The target was the probable transcription termination protein NusA, or possibly one domain of it. Its binding site combined an exposed helix around an isoleucine with a loop rich in proline and alanine, bordered by charged side chains and a tyrosine-bearing strand.

Target sequence: MGVTLDDDARQYLAAFEDVTGVDGRDCLVTGGDGDDDRHARSNVAVSRSQSRSNSNSNSNSGSGERDRRNGAASAASEKRLLIVVANGRMGEAIGPDGRTVKRFEDRVGMPVRLVEDADDPATFVANALAPAAVYNVTISENEDTVAYVEVADEDRGVAIGSNGRTIEAARRLAERHFDVDDVQLI

Starting binder, a 68-residue minibinder: MSEFEREMARALRRRVRQLRRLRRRGRGDAAAVRYARSINYWQLRFMYREYPRDRPYIRRLIRRLRRQ

Modelled complex:
């Protein structure tokens, strides 16, 4: 039944366990500029990709504008790791003041989001929307399987996340782990 | 500080404020327990660590949740 891990996922999970001492159950790489291109809009979009020169203008390197690079890349196009953490082990994985997960982020060079594993789809979906307060999850199994989630009103933005990244991660994981076709906030 | 850390810190502050508000309404712990159940257990543990003045109250809520 479980999920299939490719070699990159296994390497990330090994690093995760090495840094945190906690079993990771799954790992996905999300985000990045390529996601938009996957919608297969047209051959024109593909041609644009081919024109990319590798001469990434290092000639002006004296600037050292790390602040700008960090801000822009983090907000819009940066790749991220999504790690499913063994049930009951989130506190250890995060560590005091978040220092443990920060060490892992530093080691892999990208932001990390942690989701606590669960044995049932409703609990898993609630965990995937953390830290939002979730009062209820109802699984509807008509033709499509949809998780309807009641979050605290003040936490709806948290559940959606910046650029929808949190709810999209929840949708992706719920489909992957439990064949849930969608996650919707009521 | 990473995006996840900022999001977590904001959430913990919000949780503590809401629990303090529910405590002041004084109708026993039922509303506070319902709210505490709506958040992940690990969030309660971090609140316990980061908010020492609220520890006795948070510990009581955690005990109540474990009886479920």
């Amino acid at each position: 039944m479980g999920v299939t891990l490719d070699d990159d996922a296994r390497q990330y999970l090994a690093a995760f366990e090495d840094v945190t001492g906690v079993d990771g159950r799954d790992c996905l790489v999300t985000g990045g500029d390529g996601d938009d291109d996957r919608h297969a809009r047209s051959n024109v979009a593909v041609s644009r990709s081919q024109s990319r020169s590798n001469s990434n203008s290092n000639s002006n390197s004296g600037s050292g504008e790390r602040d700008r690079r960090n801000g822009a890349a983090s907000a819009a196009s940066e790749k991220r790791l999504l790690i499913v953490v063994a049930n009951g082990r989130m506190g250890e994985a995060i560590g005091p003041d978040g220092r443990t997960v920060k060490r892992f982020e530093d080691r892999v060079g990208m932001p990390v989001r942690l989701v606590e594993d669960a044995d049932d789809p409703a609990t898993f979906v609630a965990n995937a929307l953390a830290p939002a307060a979730v009062y209820n999850v109802t699984i509807s199994e008509n033709e499509d399987t949809v998780a309807y989630v009641e979050v605290a009103d003040e936490d709806r933005g948290v559940a959606i996340g910046s650029n929808g990244r949190t709810i999209e991660a929840a949708r992706r994981l719920a489909e992957r782990h439990f064949d849930v076709d969608d996650v919707q906030l009521i | 500080m990473s995006e996840f850390e900022r999001e977590m810190a904001r959430a913990l502050r919000r949780r503590v404020r809401q629990l303090r508000r529910l405590r002041r309404r004084g109708r026993g712990d039922a509303a506070a327990v319902r709210y505490a159940r709506s958040i992940n257990y690990w969030q309660l543990r971090f609140m316990y660590r980061e908010y020492p003045r609220d520890r006795p109250y948070i510990r009581r809520l955690i005990r109540r949740l474990r009886r479920q």

All structures were predicted, and each mutation's effect was judged from a computed score for the interface, with nothing measured.

At the start, the binder's Phe4, Trp42 and Phe46 gathered around target Ile94. Its first helix crossed target Pro131 and formed salt bridges on either side, while the end of its second helix lay along target Ala133 to Tyr135. Each variant was made from, and compared with, the best design so far, called the parent sequence.

Ala9Arg with Ser38Ala raised predicted affinity, and both mutations were carried forward. Arg9 came within reach of target Asp97, where alanine had made no steady contact. Ala38 kept serine's backbone hydrogen bond to target Val134 and added packing against that residue, between Ala133 and Tyr135. Either the favorable charge or the small nonpolar side chain could have helped.

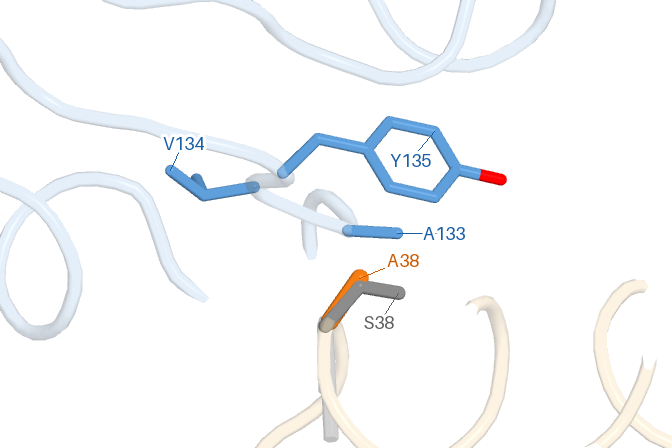
Ser38Ala beside target Ala133, Val134 and Tyr135, with the old side chain gray, the new one orange and target residues blue. Throughout, dashed lines are the polar contacts of just the one model drawn; only those that persist from model to model count as bonds in the text.

With Arg34Phe and Gln43Met, predicted affinity fell sharply. Phe34 still lay against target Tyr135 but could not replace arginine's salt bridge to Glu150. Met43 still covered target Pro131 but lost glutamine's hydrogen bond to its backbone. Both mutations gave up polar interactions without finding new packing partners.

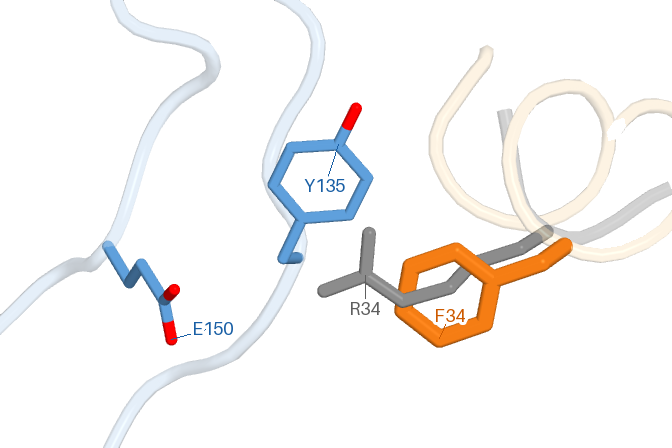
Arg34Phe with target Tyr135 and Glu150.

Ile39Leu was inferior by the score. Leucine, in the binder loop after the second helix, packed more fully on target Ala133, yet the binder's Gln43 lost its hydrogen bond to target Pro131. Moving the side chain's branch point may have shifted the neighboring helix.

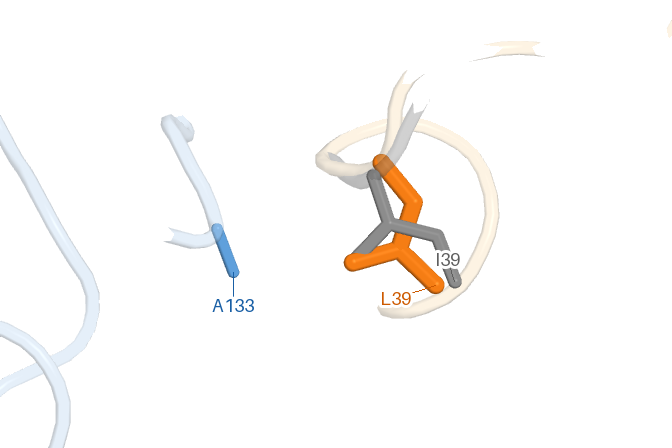
Ile39Leu with target Ala133.

Glu3Gln combined with Arg34Phe gave much lower predicted affinity, and the binder could not be placed reliably. In the parent sequence, Glu3 had paired with target Arg165, despite a like charge nearby at Glu78, and Arg34 with target Glu150. Neither neutral replacement could form a salt bridge. Arg34Phe had now appeared in two steep declines, though never alone.

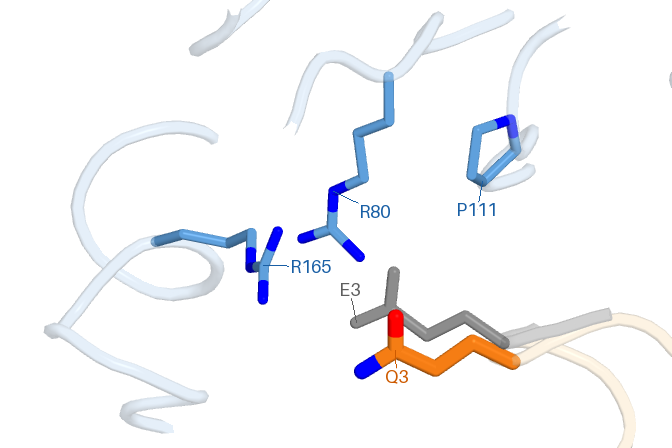
Glu3Gln with target Arg80, Pro111 and Arg165.

Predicted affinity also fell with Glu7Arg. This first-helix glutamate had formed a salt bridge with target Arg113, and the mutation brought two positive charges together. The repulsion probably outweighed new packing between the binder's Phe4 and target Val101.

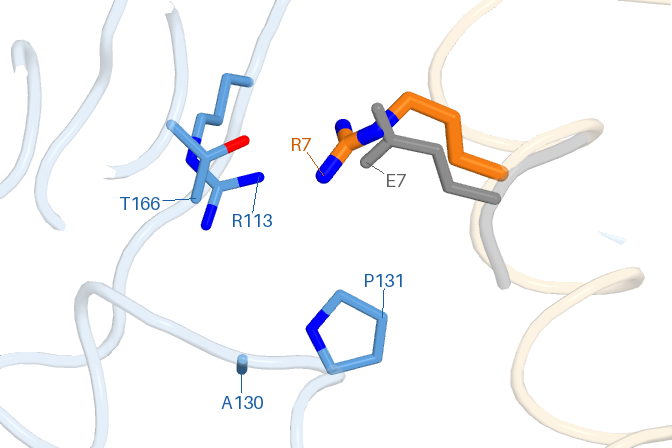
Glu7Arg with target Arg113 and Pro131.

The variant carrying Ser2His and Trp42Met was far inferior by the score. His2 rested on target Lys102, giving up serine's hydrogen bond to Glu105. Met42 still touched target Met90 and Ile94, but the binder's Phe46 left target Gly91 and Gly95, and its Glu7 lost the salt bridge. The broad tryptophan ring may have braced the interface, although the two mutations were not separated.

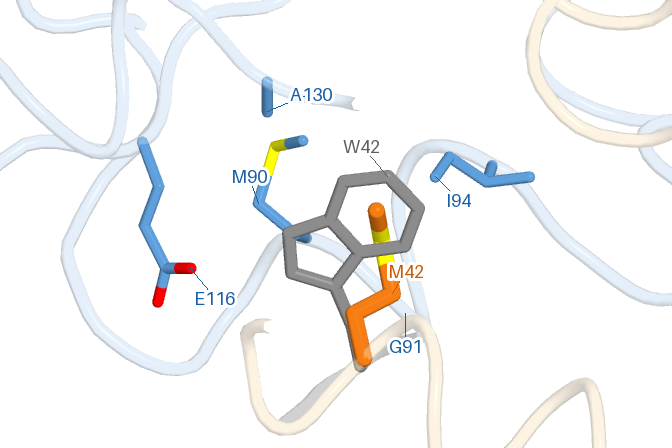
Trp42Met with target Met90, Gly91 and Ile94.

Ala38Val with Arg49Pro lowered predicted affinity greatly and left the binding position uncertain. Valine added branching where alanine had fitted against the target backbone. Arg49 had no steady target contact, but proline could have distorted the binder's third helix.

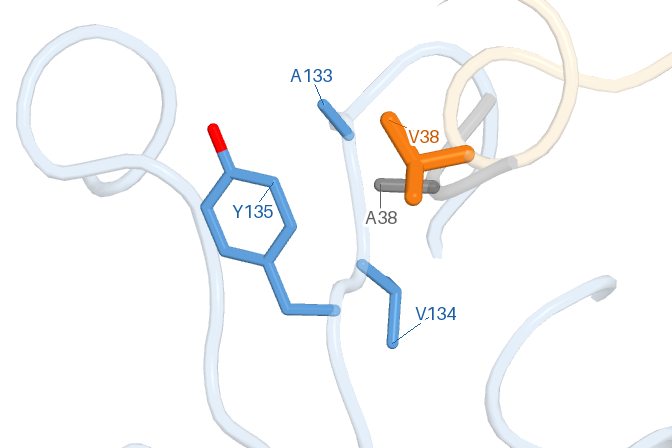
Ala38Val with target Ala133, Val134 and Tyr135.

When Glu5Ser accompanied Ala38Val, predicted affinity was again much lower. Ser5, like the glutamate before it, only grazed the target. Val38 retained target Tyr135 but lost Ala133 and Val134, including the backbone hydrogen bond, and the binder's Arg34 came away from Tyr135. The larger side chain seemed to push the two chains apart.

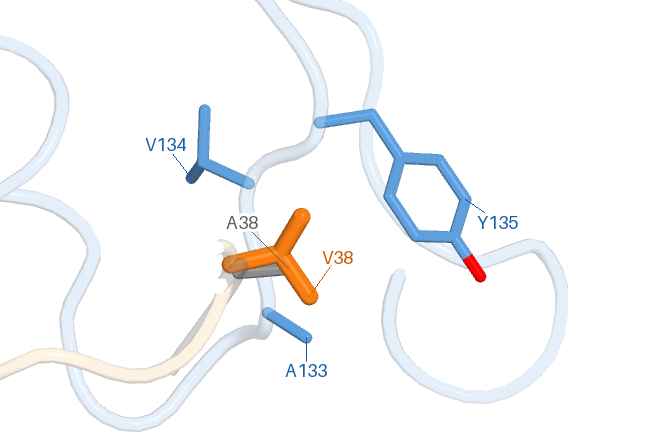
Ala38Val, from the variant with Glu5Ser, beside target Ala133, Val134 and Tyr135.

Phe4Leu and Ala38Asp together brought a steep fall in predicted affinity, with no dependable model of the complex. Phe4 had packed against target Ile94, Arg113 and Leu114, a space leucine would fill less completely. Aspartate would put a charge into alanine's snug, largely nonpolar site. Either could have been costly.

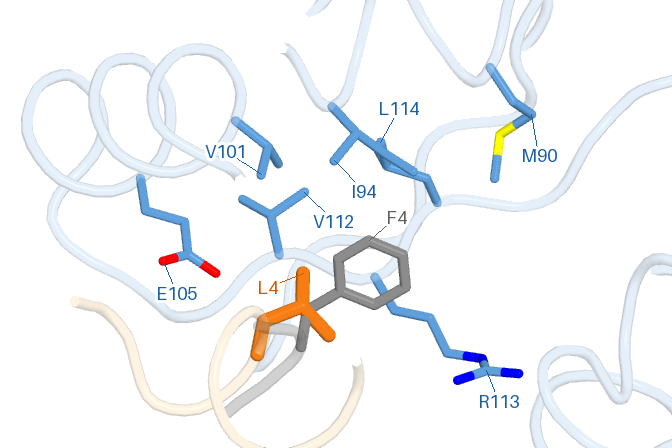
Phe4Leu, overlaid on the parent's pose, with target Ile94, Arg113 and Leu114.

Ala38Gln with Glu50Ser was much inferior by the score. Ser50 removed a like charge near target Asp97, which should have been favorable. Gln38 preserved the backbone hydrogen bond but lost packing on target Ala133 and Val134, and the binder's Arg34 again left target Tyr135. The hydrogen bond was apparently insufficient without the close fit around it.

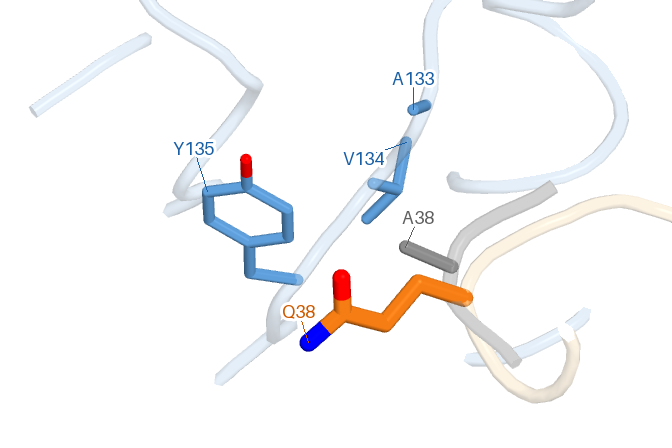
Ala38Gln with target Ala133, Val134 and Tyr135.

For Tyr35Ile with Ala38Tyr, predicted affinity dropped heavily and no clear binding arrangement emerged. Tyr35 had only brushed target Ala133, Tyr135 and Glu154, so the likelier difficulty was an aromatic ring in the space of Ala38's methyl group.

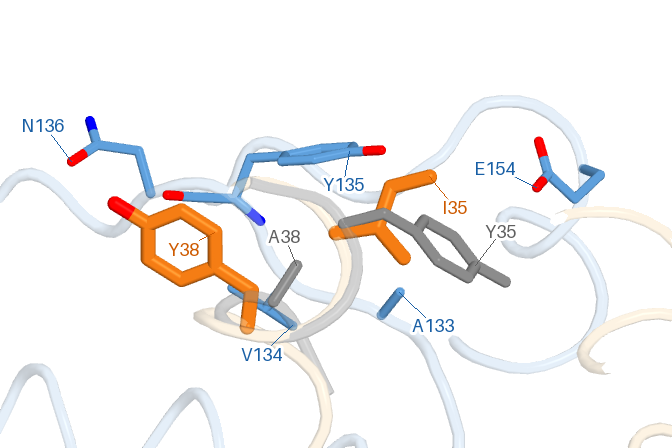
Ala38Tyr and Tyr35Ile, overlaid on the parent's pose, with target Ala133, Val134, Tyr135 and Glu154.

Ala38Ile with Asn40Trp likewise gave far lower predicted affinity and an unresolved pose. Tryptophan replaced the loop asparagine that had hydrogen-bonded to target Asn127, and both mutations plausibly crowded the same stretch of target surface.

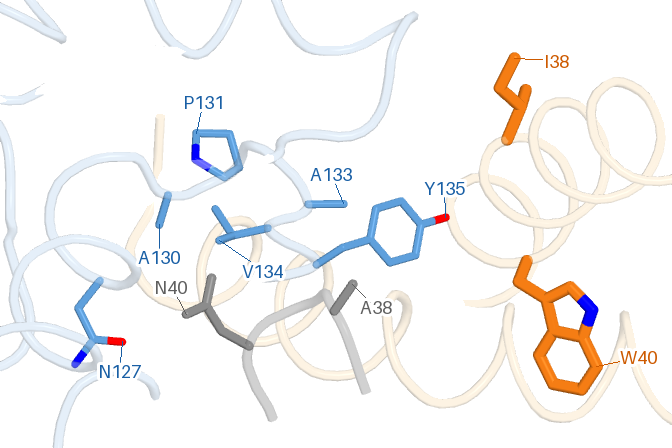
Ala38Ile and Asn40Trp, overlaid on the parent's pose, with target Asn127, Ala133, Val134 and Tyr135.

Predicted affinity rose with Arg15His and Gln18Arg, and this variant became the parent sequence. His15 gave up arginine's salt bridge to target Asp155 but kept the hydrogen bond to the Pro131 backbone and packed on Ala133. Arg18, like glutamine, barely reached target Glu154, though now with a complementary charge. The binder's Tyr35 settled onto target Ala133 and Tyr135, while its Ser2 and Gln43 lost their hydrogen bonds. Better packing may have outweighed those losses, but neither mutation could be credited alone.

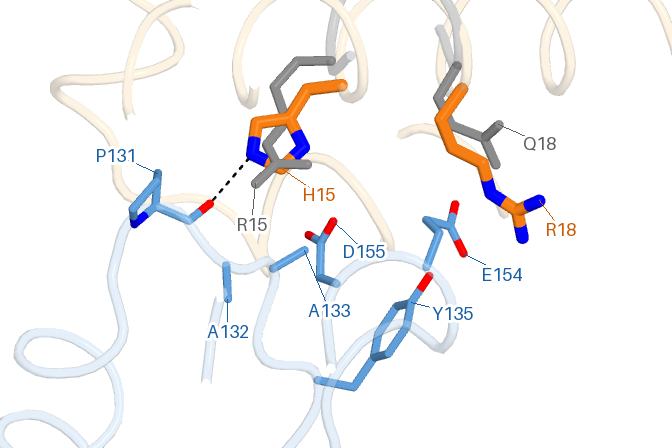
Arg15His and Gln18Arg with target Pro131, Ala133, Glu154 and Asp155.

Gln43Met by itself left predicted affinity essentially unchanged and was not kept. Both side chains packed on target Pro131, and the loss of the binder's Glu3 salt bridge to target Arg165 had no evident cost. The result pointed toward Arg34Phe as the cause of the earlier paired decline, though only tentatively, because Gln43 no longer had a hydrogen bond to lose.

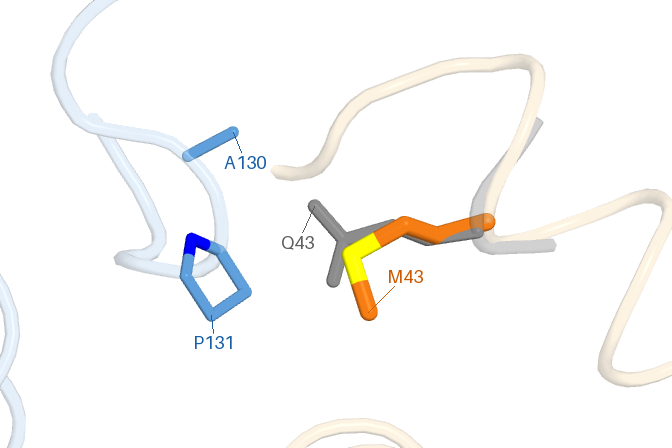
Gln43Met with target Ala130 and Pro131.

Met8Val with Phe46Tyr was about level by the score, so the parent sequence stood. Both positions lost target Ile94: Val8 merely grazed Pro131, and Tyr46 also left Gly91 for light contact with Asp97 and Gly98. Gains elsewhere may have compensated, including binder Phe4 on target Met90 and a restored hydrogen bond from binder Ser2 to target Glu105.

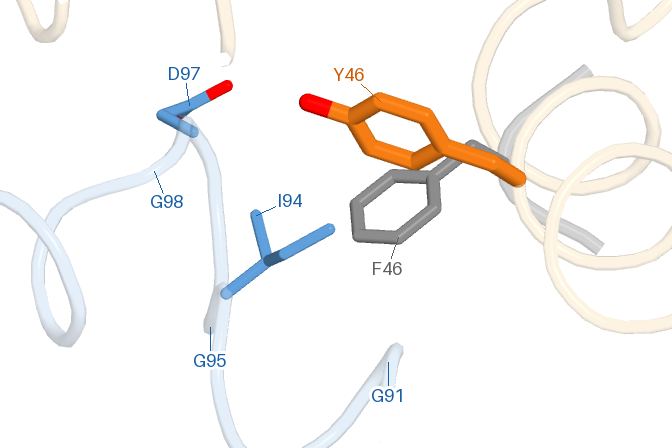
Phe46Tyr with target Gly91, Ile94, Asp97 and Gly98.

Glu5Ala gave higher predicted affinity and was retained. Glutamate had packed on target Gly98, whereas alanine only skimmed Gly98 and Val101. The binder's Ser2 gained packing on target Lys102 and its hydrogen bond to Glu105, while its Met8 moved from target Ile94 to Pro131. Removing a negative charge near target Asp97 and Glu105 may have helped the first helix settle. Serine had also removed that charge, but any benefit could have been masked by Ala38Val.

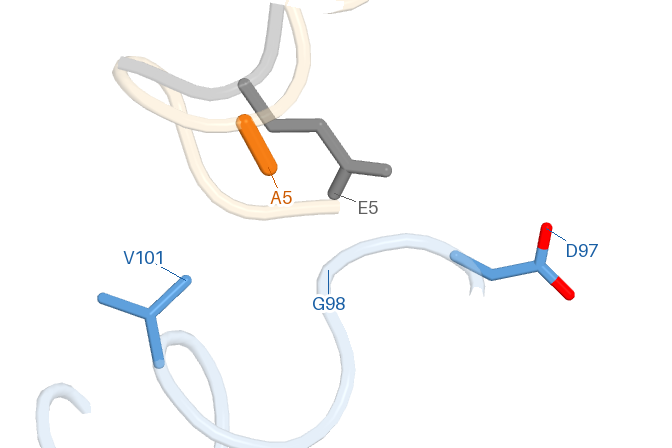
Glu5Ala with target Asp97, Gly98 and Val101.

With Met1Gln and Ala38Ile, predicted affinity fell. Position 1 touched the target only lightly in either form. Ile38 behaved as valine had, keeping target Tyr135 but losing Ala133, Val134 and the backbone hydrogen bond, so crowding was again the probable cause.

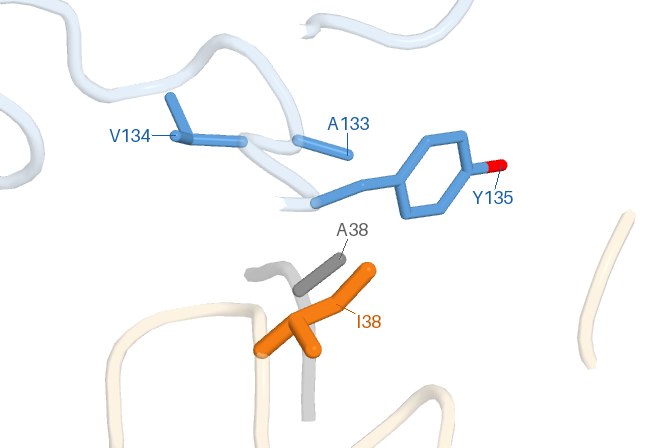
Ala38Ile with target Ala133, Val134 and Tyr135.

The best design carried Glu5Ala, Ala9Arg, Arg15His, Gln18Arg and Ser38Ala. Its predicted affinity was far higher than that of the starting binder, and its interface was modelled with confidence. In it, the binder's Arg9 and Arg18 formed salt bridges with target Asp97 and Glu154, respectively.

Final sequence: MSEFAREMRRALRRHVRRLRRLRRRGRGDAAAVRYARAINYWQLRFMYREYPRDRPYIRRLIRRLRRQ

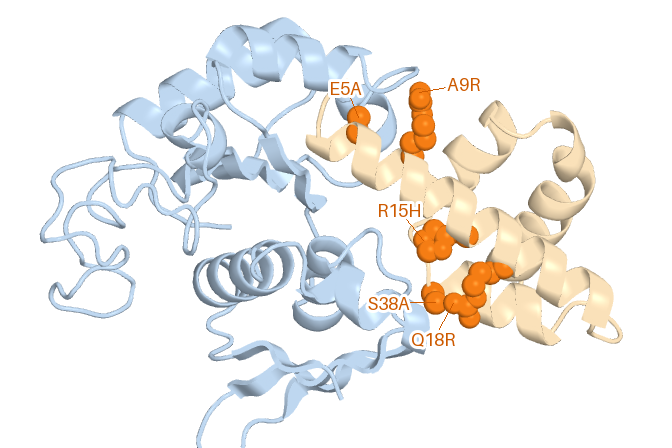
The final complex, with the target pale blue, the binder pale orange and side chains that differ from the start as orange spheres.

The predictions favored a very small side chain at binder position 38, where alanine allowed a backbone hydrogen bond to target Val134 and close packing on either side. Every larger replacement lowered predicted affinity, although each came with a second mutation. Around target Ile94, the favored designs kept aromatic Phe4 and Trp42, while position 46 appeared to tolerate tyrosine. Along the target's Pro131 loop, they held His15, Ile39 rather than leucine, and Asn40 reaching target Asn127; position 43 accepted glutamine or methionine.

At the margins, the predictions favored matched charges: binder Glu7 opposite target Arg113, and arginines at binder positions 9, 14 and 18 facing the target's acidic residues. They also favored keeping Arg34 beside target Tyr135 and placing small, neutral alanine at position 5. The changes to avoid were bulk at position 38, positive charge at position 7 and, less certainly, phenylalanine at position 34 or smaller side chains at positions 4 and 42.